# Side-chain preferences at a minibinder interface with gluconokinase

Target, gluconokinase: MAVVVMGVSGCGKSSVGSELVAALAARSRAARFVEGDEVHPQANVEKMAAGIPLDDDDRMPWLEALADMMREVTECGLWAVTSCSALKRAYRDTLRRRCGRGLVFVHLDVAEDVVAGRVAGREGHFMPAALVASQFESLEALATDEVGDRRGLVVDAGGGASCAETAESVADWLCRTVKY

Starting minibinder, 63 residues: MNYSEFSAEEFIEYPSENQDILERELKKLKRNGDYYALQFLKEFFYDVGQYKLGNMVKEVMEQ

This is the structural model for those sequences.
């Protein structure tokens, strides 16, 4: 299985993704975290080295490279886990098309005001509220056809559960829906 | 400087022109223990394709 932990910036996707690898291993599912920043196509690497911002024309080949690596990990008999914002359906569709069947999205769902509160800091002057808002403006929630066994899960990440507790819950769901 | 009034585009463009100012503000966040703000900014910059800025945040977090 390949798992994409997705959501807005500040939802905890990298922390939950790391904890999920451990939680799967505890359930006898050997897993590997795939670091998306390590799989950029050479053209993107060159732009990053030159300090040139990446755009959506650069994003799509990167999503394909990420999906290809996730598929390679699963073909080695491991579960693949990554963190990727995957905010738009088109990005998720690209990942699904390239990774194949067995790609699952886990959306760490968190309210905008919760994210804003988490990032405000002690002084509150540095972080423009517009950065948080722009993430939610970009977010296309998982559609009805994207949710369900072997497709996707929406998890409430705005409550009191730790990243470890969230990862345990996700691992339980994955292991129930993917029998061996 | 009161960044709270910036649009997302203004915030991206301003630090690109004044990176030493951004780095100073990021170090203040780290000294204050504002981990969520640092993690958010890193993820935000990467998500909008601003890898130079995102890497600056990452470096401050790792110091």
């Amino acid at each position: 299985m390949a798992v994409v932990v997705m959501g807005v910036s500040g939802c905890g996707k990298s922390s939950v993704g790391s904890e999920l690898v451990a939680a799967l291993a505890a359930r006898s599912r050997a897993a590997r975290f795939v670091e998306g920043d390590e799989v950029h196509p050479q053209a993107n690497v060159e732009k990053m080295a030159a300090g040139i911002p990446l755009d959506d024309d650069d994003r799509m080949p990167w999503l394909e490279a990420l999906a290809d690596m996730m598929r390679e990990v699963t073909e080695c008999g491991l579960w693949a886990v990554t963190s990727c914002s995957a905010l738009k359906r088109a990005y998720r569709d690209t990942l699904r098309r390239r990774c194949g069947r067995g790609l699952v999205f886990v959306h760490l769902d968190v309210a905008e005001d919760v994210v804003a509160g988490r990032v405000a800091g002690r002084e509150g002057h540095f972080m423009p509220a517009a950065l948080v808002a722009s993430q939610f403006e970009s977010l296309e929630a998982l559609a009805t056809d994207e949710v369900g066994d072997r497709r996707g899960l929406v998890v409430d990440a705005g409550g009191g559960a730790s990243c470890a507790e969230t990862a345990e819950s996700v691992a339980d769901w994955l292991c129930r829906t993917v029998k061996y | 400087m009161n960044y709270s009034e910036f649009s997302a585009e203004e915030f991206i463009e301003y630090p690109s022109e004044n990176q030493d100012i951004l780095e100073r503000e990021l170090k203040k966040l780290k000294r204050n223990g504002d981990y969520y703000a640092l993690q958010f900014l890193k993820e935000f910059f990467y998500d909008v394709g601003q890898y130079k800025l995102g890497n600056m945040v990452k470096e401050v977090m790792e110091q």

The site on the target included the Ser9–Gly10 loop and nearby Lys13, a patch around His40, Leu54 and Arg59, and the helices and loop running from Val115 to Gln135. All structures and outcomes below are computed predictions rather than measurements, and real binding may differ.

Each round mutated the parent sequence, the best design up to that point, and was compared with it. Mutated positions belong to the binder, and target residues are identified as such.

## The N-terminal loop and helix 3

Round 1 combined N2D, Y3F and F44W. Asn2 had no stable contact, Tyr3 lay against target Phe126, and Phe44, in helix 3, against target Leu131 and Gln135. Predicted binding was stronger, and this variant became the parent sequence. Phe3 additionally reached target Pro128, while Trp44 added hydrogen bonds to target Ser134 and the Leu131 backbone. An indole offers both a broad ring and an NH donor, which may have helped, although the mutations were not separated here.

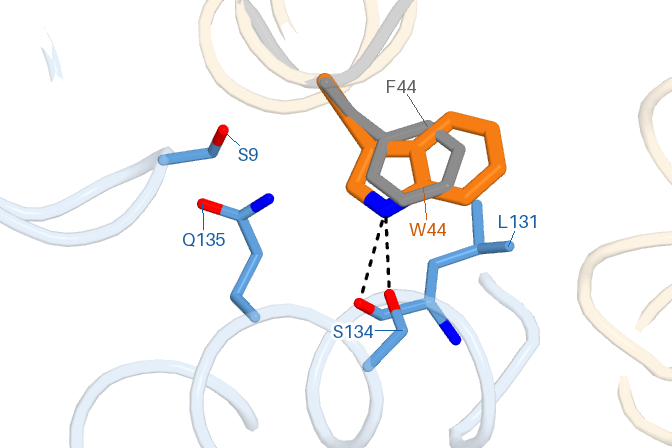
F44W with target Ser9, Leu131, Ser134 and Gln135; the old side chain is gray, the new one orange and the target's residues blue. Throughout, dashed lines are the polar contacts of just the one model drawn; the discussion ignores those that don't recur across predictions.

Round 2 introduced F3M, E43L, Y46N and D47T. Besides Phe3 and the peripheral Tyr46, these replaced two acids in helix 3: Glu43, paired with target Lys13, and Asp47, bonded to target Arg59, Ser85 and Gln135. The set was computed to be highly unfavorable. No reliable complex emerged, possibly because both salt bridges were removed.

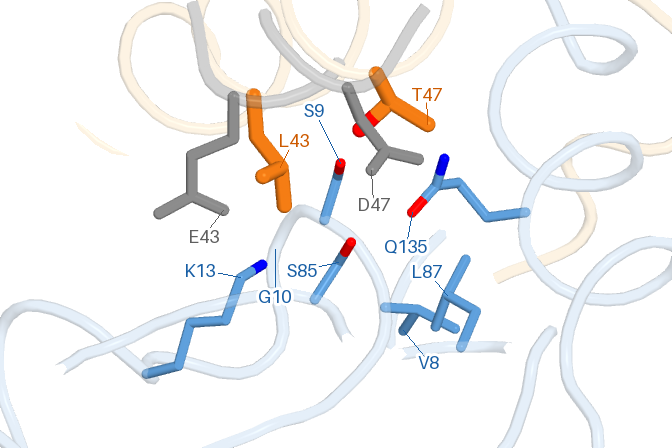
D47T and E43L laid onto the parent's pose, with target Ser9, Lys13, Ser85 and Gln135.

In round 3, W44Q alone replaced the indole beside target Leu131 and Ser134. The variant was expected to be a much weaker binder. Gln44 hydrogen-bonded to target Gln135 but lost the bonds to target Leu131 and Ser134. Polar groups alone apparently could not substitute for a large ring.

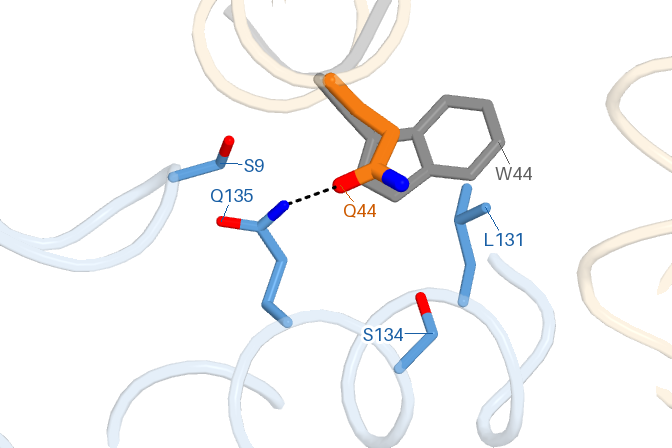
W44Q with target Ser9, Leu131, Ser134 and Gln135.

Round 4 changed Glu43 and two of its neighbors through F40L, L41F and E43H. Phe40 had filled a pocket lined by target Val115, Val119, Met127, Leu131 and Val132, and Leu41 had met target Phe126 and Met127. Predicted binding fell sharply, and the binder's placement became uncertain. Altered hydrophobic fit and lost charge were both plausible causes.

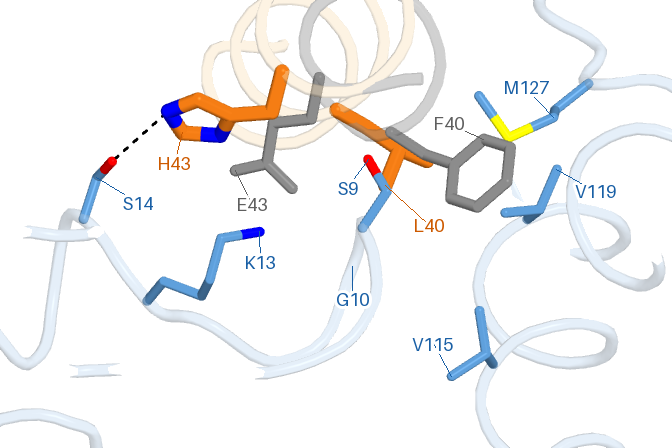
F40L and E43H with target Ser9, Lys13, Val119 and Met127.

Round 5 made S4Q, D34L, E43P and D47E. Along with the helix 3 acids, it changed loop residues Ser4, beside target His125, and Asp34, bonded to the backbone of target Arg122. This combination was computed to be very unfavorable and yielded no dependable pose. Proline may have distorted helix 3 as well as removing a charge.

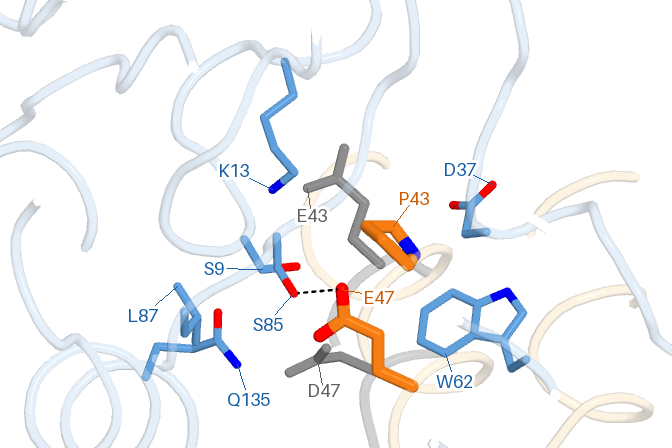
D47E and E43P with target Ser9, Lys13, Ser85 and Gln135.

## The target's Phe126 loop and the neighboring pocket

Round 6 comprised F6M, L29F, Q50L and K52F. The original residues touched target Pro128, Phe126, Pro53 and, faintly, Gly51, respectively. A weaker binder was expected. Phe29 reached target His125, but Met6 only grazed target Pro128, which Phe3 also left, and Asp47 lost its salt bridge. Reduced aromatic cover of the proline may have contributed.

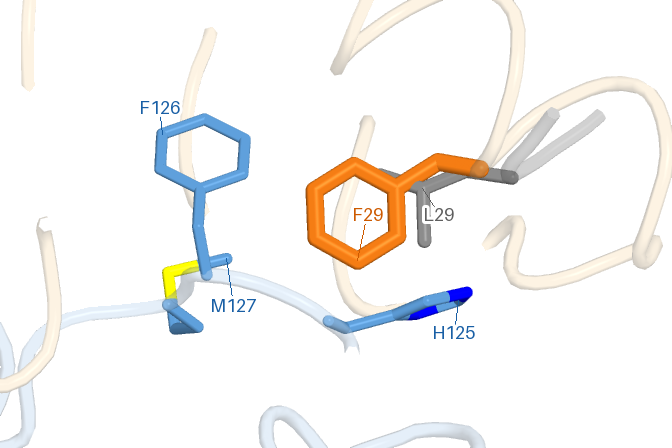
L29F with target His125, Phe126 and Met127.

F3K, alone in round 7, replaced the ring resting on target Phe126 and Pro128. Predicted binding was weaker. Lys3 found no lasting partner, and Phe11 lost target Pro128, although Phe6 gained target Phe126. A flexible, charged side chain was probably a poor match for this nonpolar surface.

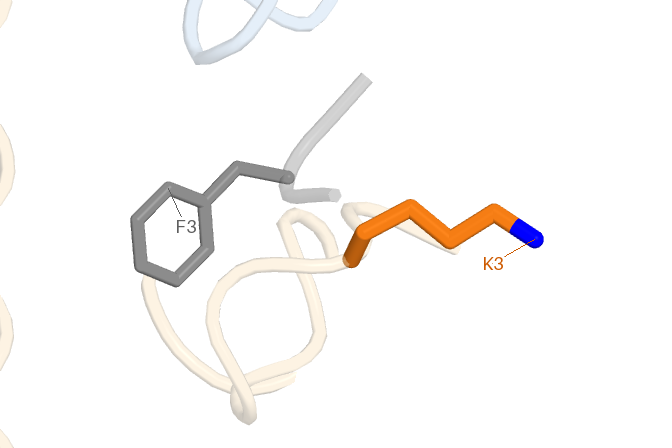
F3K, with the old binder laid onto the new pose and no target residue close enough to draw.

Round 8 applied L29Q, E43K and G49P. Leu29 had contacted target Phe126, Glu43 target Lys13, and Gly49 had formed a backbone hydrogen bond with target Leu54. The changes were computed to be strongly unfavorable, leaving the binding mode unresolved. Lys43 could have repelled the target's lysine, and proline lacks a backbone NH to donate.

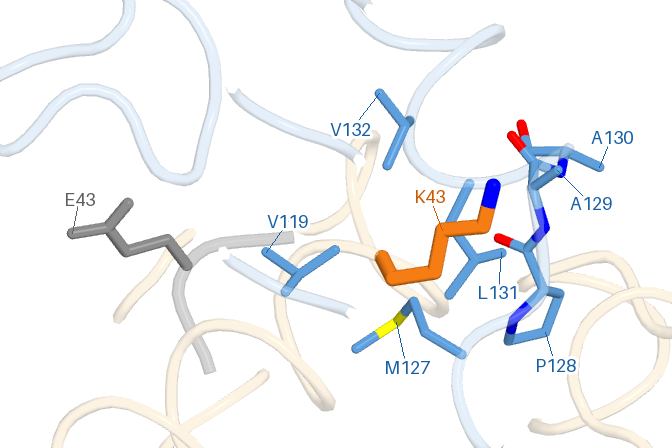
E43K laid onto the parent's pose, with target Val119, Met127, Pro128 and Leu131.

Round 9 tested F40E by itself, exchanging the ring in the target's valine-rich pocket for a carboxylate. Predicted binding was far weaker, with no credible placement of the binder. Losing the ring and having to bury a charge among hydrocarbon side chains were the likely reasons.

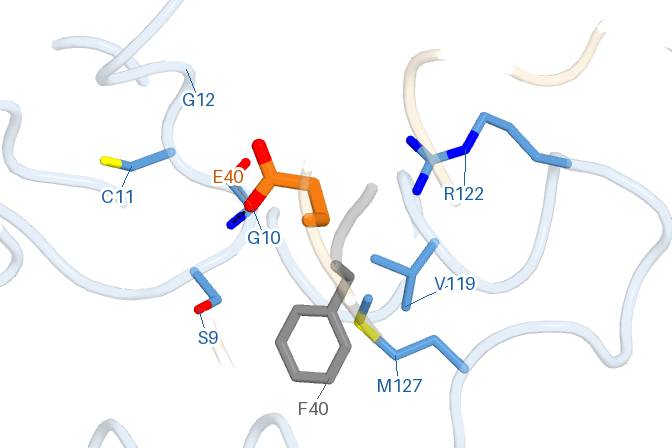
F40E with target Ser9, Gly10, Val119 and Met127.

Round 10 brought F6E, E25D, Y36K and L41R. Phe6 had lain on target Pro128, Glu25 and Leu41 on target Phe126, and Tyr36 along target Arg118. The result was expected to be a far weaker binder, and its pose was unreliable. Charges at the formerly hydrophobic positions 6 and 41 offered one explanation.

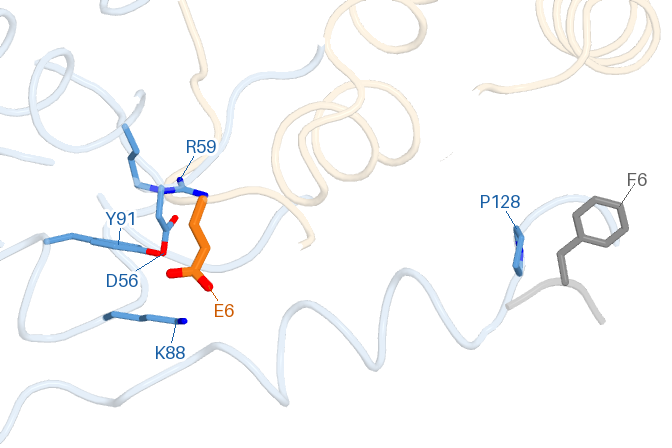
F6E laid onto the parent's pose, with target Asp56, Arg59, Lys88 and Pro128.

In round 11, D2N reverted a residue that only brushed target His125. Predicted binding was essentially unchanged, and the parent sequence was kept. Asn2 made the same faint contact, suggesting that the gain in round 1 came from Y3F, F44W or both.

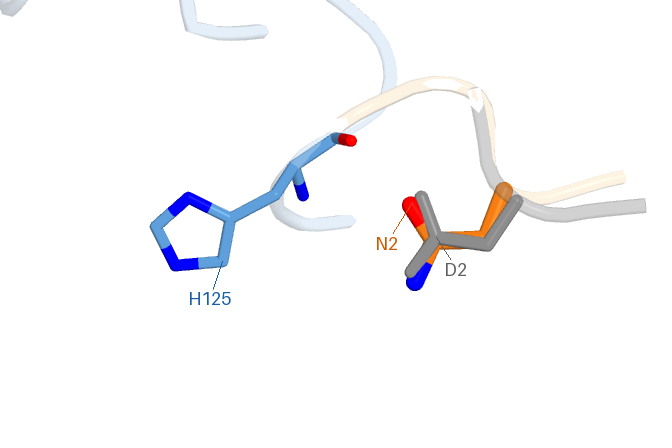
D2N with target His125.

Round 12 used F3L, L29V and F40L, shrinking two side chains on target Phe126 and the one in the pocket. This was computed to be unfavorable. Leu3 no longer reached target Pro128, and Leu40 kept target Met127 but lost Leu131 and the valines. Hydrophobicity without sufficient size seemed inadequate.

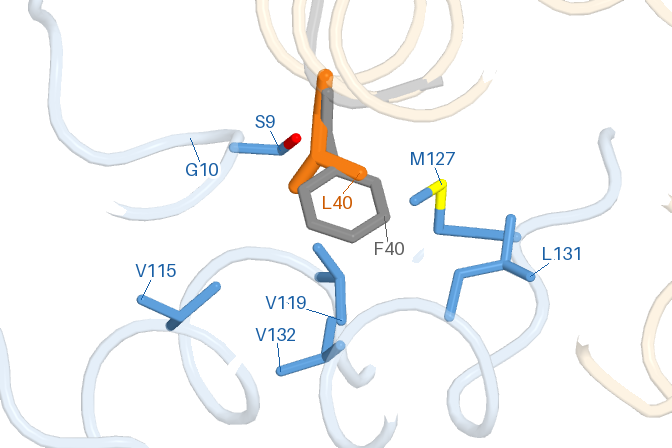
F40L with target Val115, Val119, Met127, Leu131 and Val132.

Round 13 joined F3L and F40T with A37L and Y51L. Phe3 and Phe40 had held their usual sites, Ala37 had touched target Val119, and Tyr51, in helix 4, had hydrogen-bonded to target His40. Predicted binding was much weaker. Leu37 added target Arg122 and Met127, but Thr40 left most of the pocket empty and Leu51 lost the histidine. These losses probably outweighed the added contact.

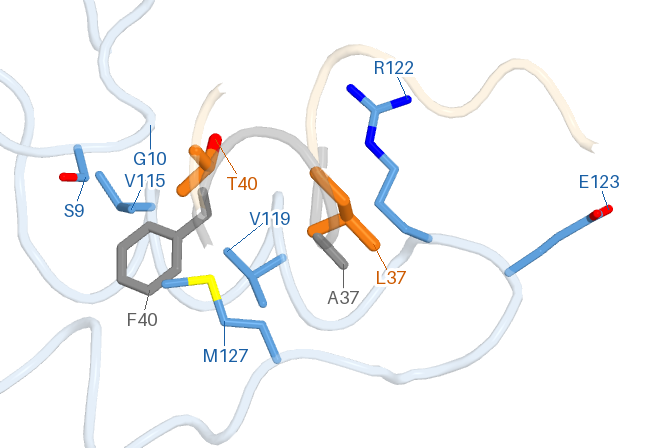
F40T and A37L with target Val115, Val119, Arg122 and Met127.

## Helix 1 and the rim of the site

Round 14 introduced A8V, E10Q, Y35D and Y36N. Ala8, in helix 1, had skimmed target Ala130 and Leu131, Tyr36 had rested on target Arg118, and Glu10 and Tyr35 had no persistent contacts. The set was computed to be favorable and became the new parent sequence. Val8 sat more firmly on target Ala130 and Asp34 gained contact with target Arg122, whereas Asn36 made only light contact and Phe40 lost target Val115. Valine's extra bulk may have helped, but no mutation was isolated.

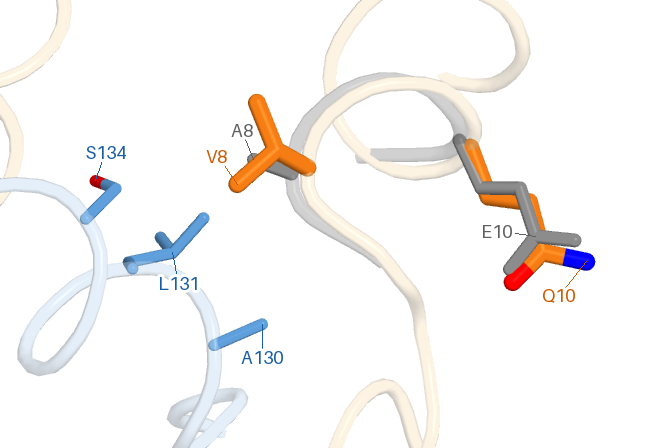
A8V and E10Q with target Ala130, Leu131 and Ser134.

Round 15 made L26Q, L41E and Y51K. Leu26 had been marginally in contact with target Phe126, Leu41 had met target Phe126 and Met127, and Tyr51 target His40, Met48 and Leu54. A much weaker binder was expected, and no trustworthy complex formed. Charged replacements presumably suited neither of these largely nonpolar patches.

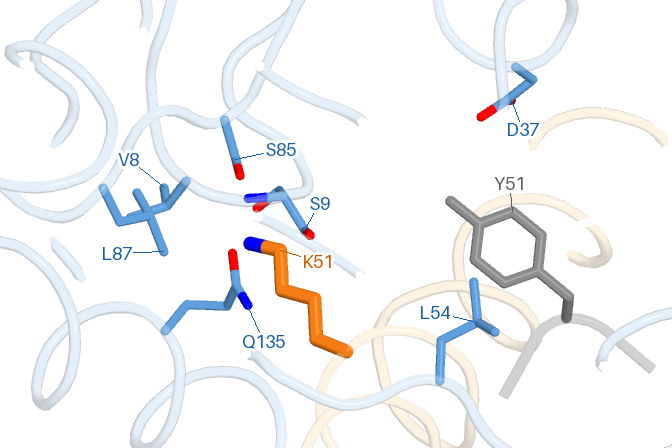
Y51K laid onto the parent's pose, with target Ser9, Asp37, Leu54 and Gln135.

In round 16, P15T altered a helix 1 residue with no regular target contact. Predicted binding was stronger, and the mutation was carried forward. Thr15 also stayed clear of the target, while Phe40 regained target Val115 and Phe11 lost target Phe126. The contacts did not explain the gain; removing proline may have eased the helix.

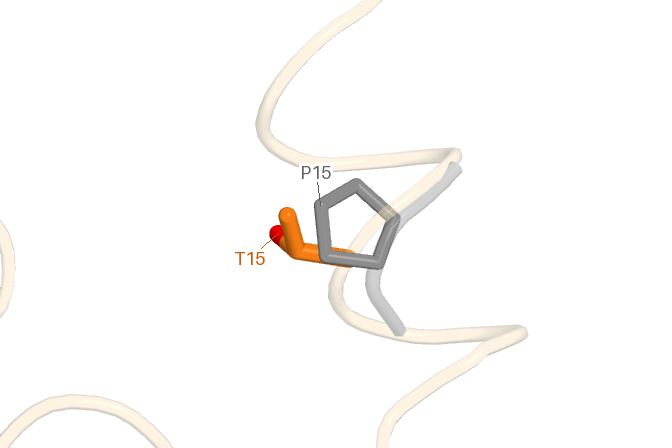
P15T, with no target residue close enough to draw.

Round 17 combined S4N, F11L and A37L. Ser4 had shared a backbone hydrogen bond with target His125, Phe11 had covered target Pro128 and Leu131, and Ala37 had lightly met target Val119 and Met127. The outcome was computed to be highly unfavorable. Asn4 bonded to the backbone of target Gly124 and Met127, and Leu37 made fuller contact, but positions 6 and 11 both lost target Pro128. The smaller Leu11 or crowding by Leu37 could have been responsible.

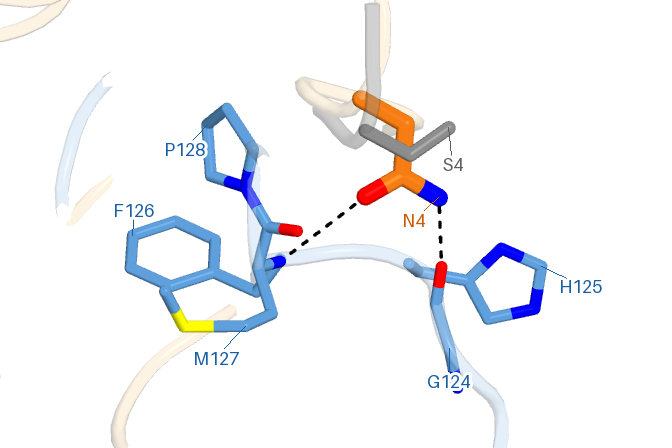
S4N with target Gly124, His125, Phe126 and Met127.

Round 18 tested D2R, E43A, Y46R and D47E. Asp2 and Tyr46 had glancing contacts with target His125 and Asp37, Glu43 engaged target Gly10 and Lys13, and Asp47 target Arg59, Ser85 and Gln135. Predicted binding was weaker. Arg46 and Glu47 formed salt bridges with target Asp37 and Arg59, but Ala43 lost both of the glutamate's polar bonds and Glu47 lost target Gln135. The new ion pairs apparently did not compensate.

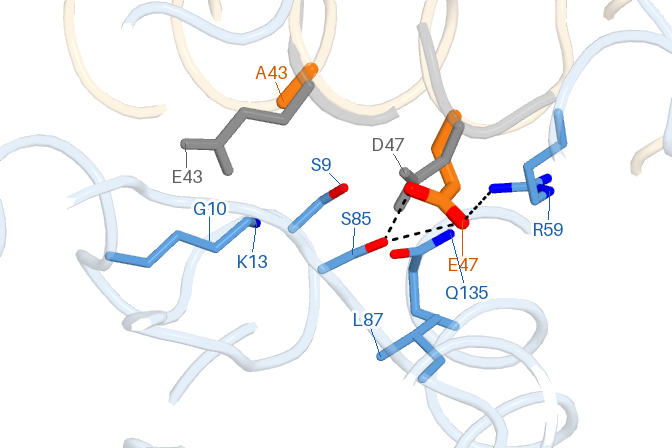
D47E and E43A with target Ser9, Lys13, Arg59 and Gln135.

## What the target wants from a binder

The best design came from round 16 and carried N2D, Y3F, A8V, E10Q, P15T, Y35D, Y36N and F44W. Its interface was confidently modelled, and its predicted binding was far stronger than that of the starting design.

Final sequence: MDFSEFSVEQFIEYTSENQDILERELKKLKRNGDDNALQFLKEWFYDVGQYKLGNMVKEVMEQ

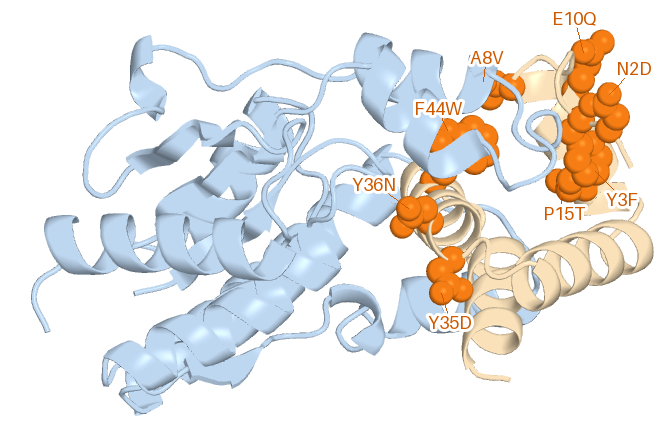
The final complex, with the target pale blue, the binder pale orange and side chains that differ from the start as orange spheres.

The predictions favored large aromatic side chains at three binder positions, each supported by a single mutation: Phe40 in the target's hydrophobic pocket, Trp44 beside target Leu131 and Ser134, and Phe3 over target Phe126 and Pro128. They also favored threonine over proline at position 15, away from the interface.

Evidence from combined mutations was less direct. It favored keeping Phe6 and Phe11 on target Pro128, Leu29 and Leu41 on target Phe126, a small residue at 37, and Tyr51 against target His40, with Val8 possibly useful on target Ala130. On the polar side, it favored Glu43 opposite target Lys13 and Asp47 near target Arg59, Ser85 and Gln135.

The changes to avoid, according to the predictions, were shrinking the aromatic anchors, placing charges against the nonpolar patches, and removing the acid at position 43. New contacts elsewhere did not offset such losses.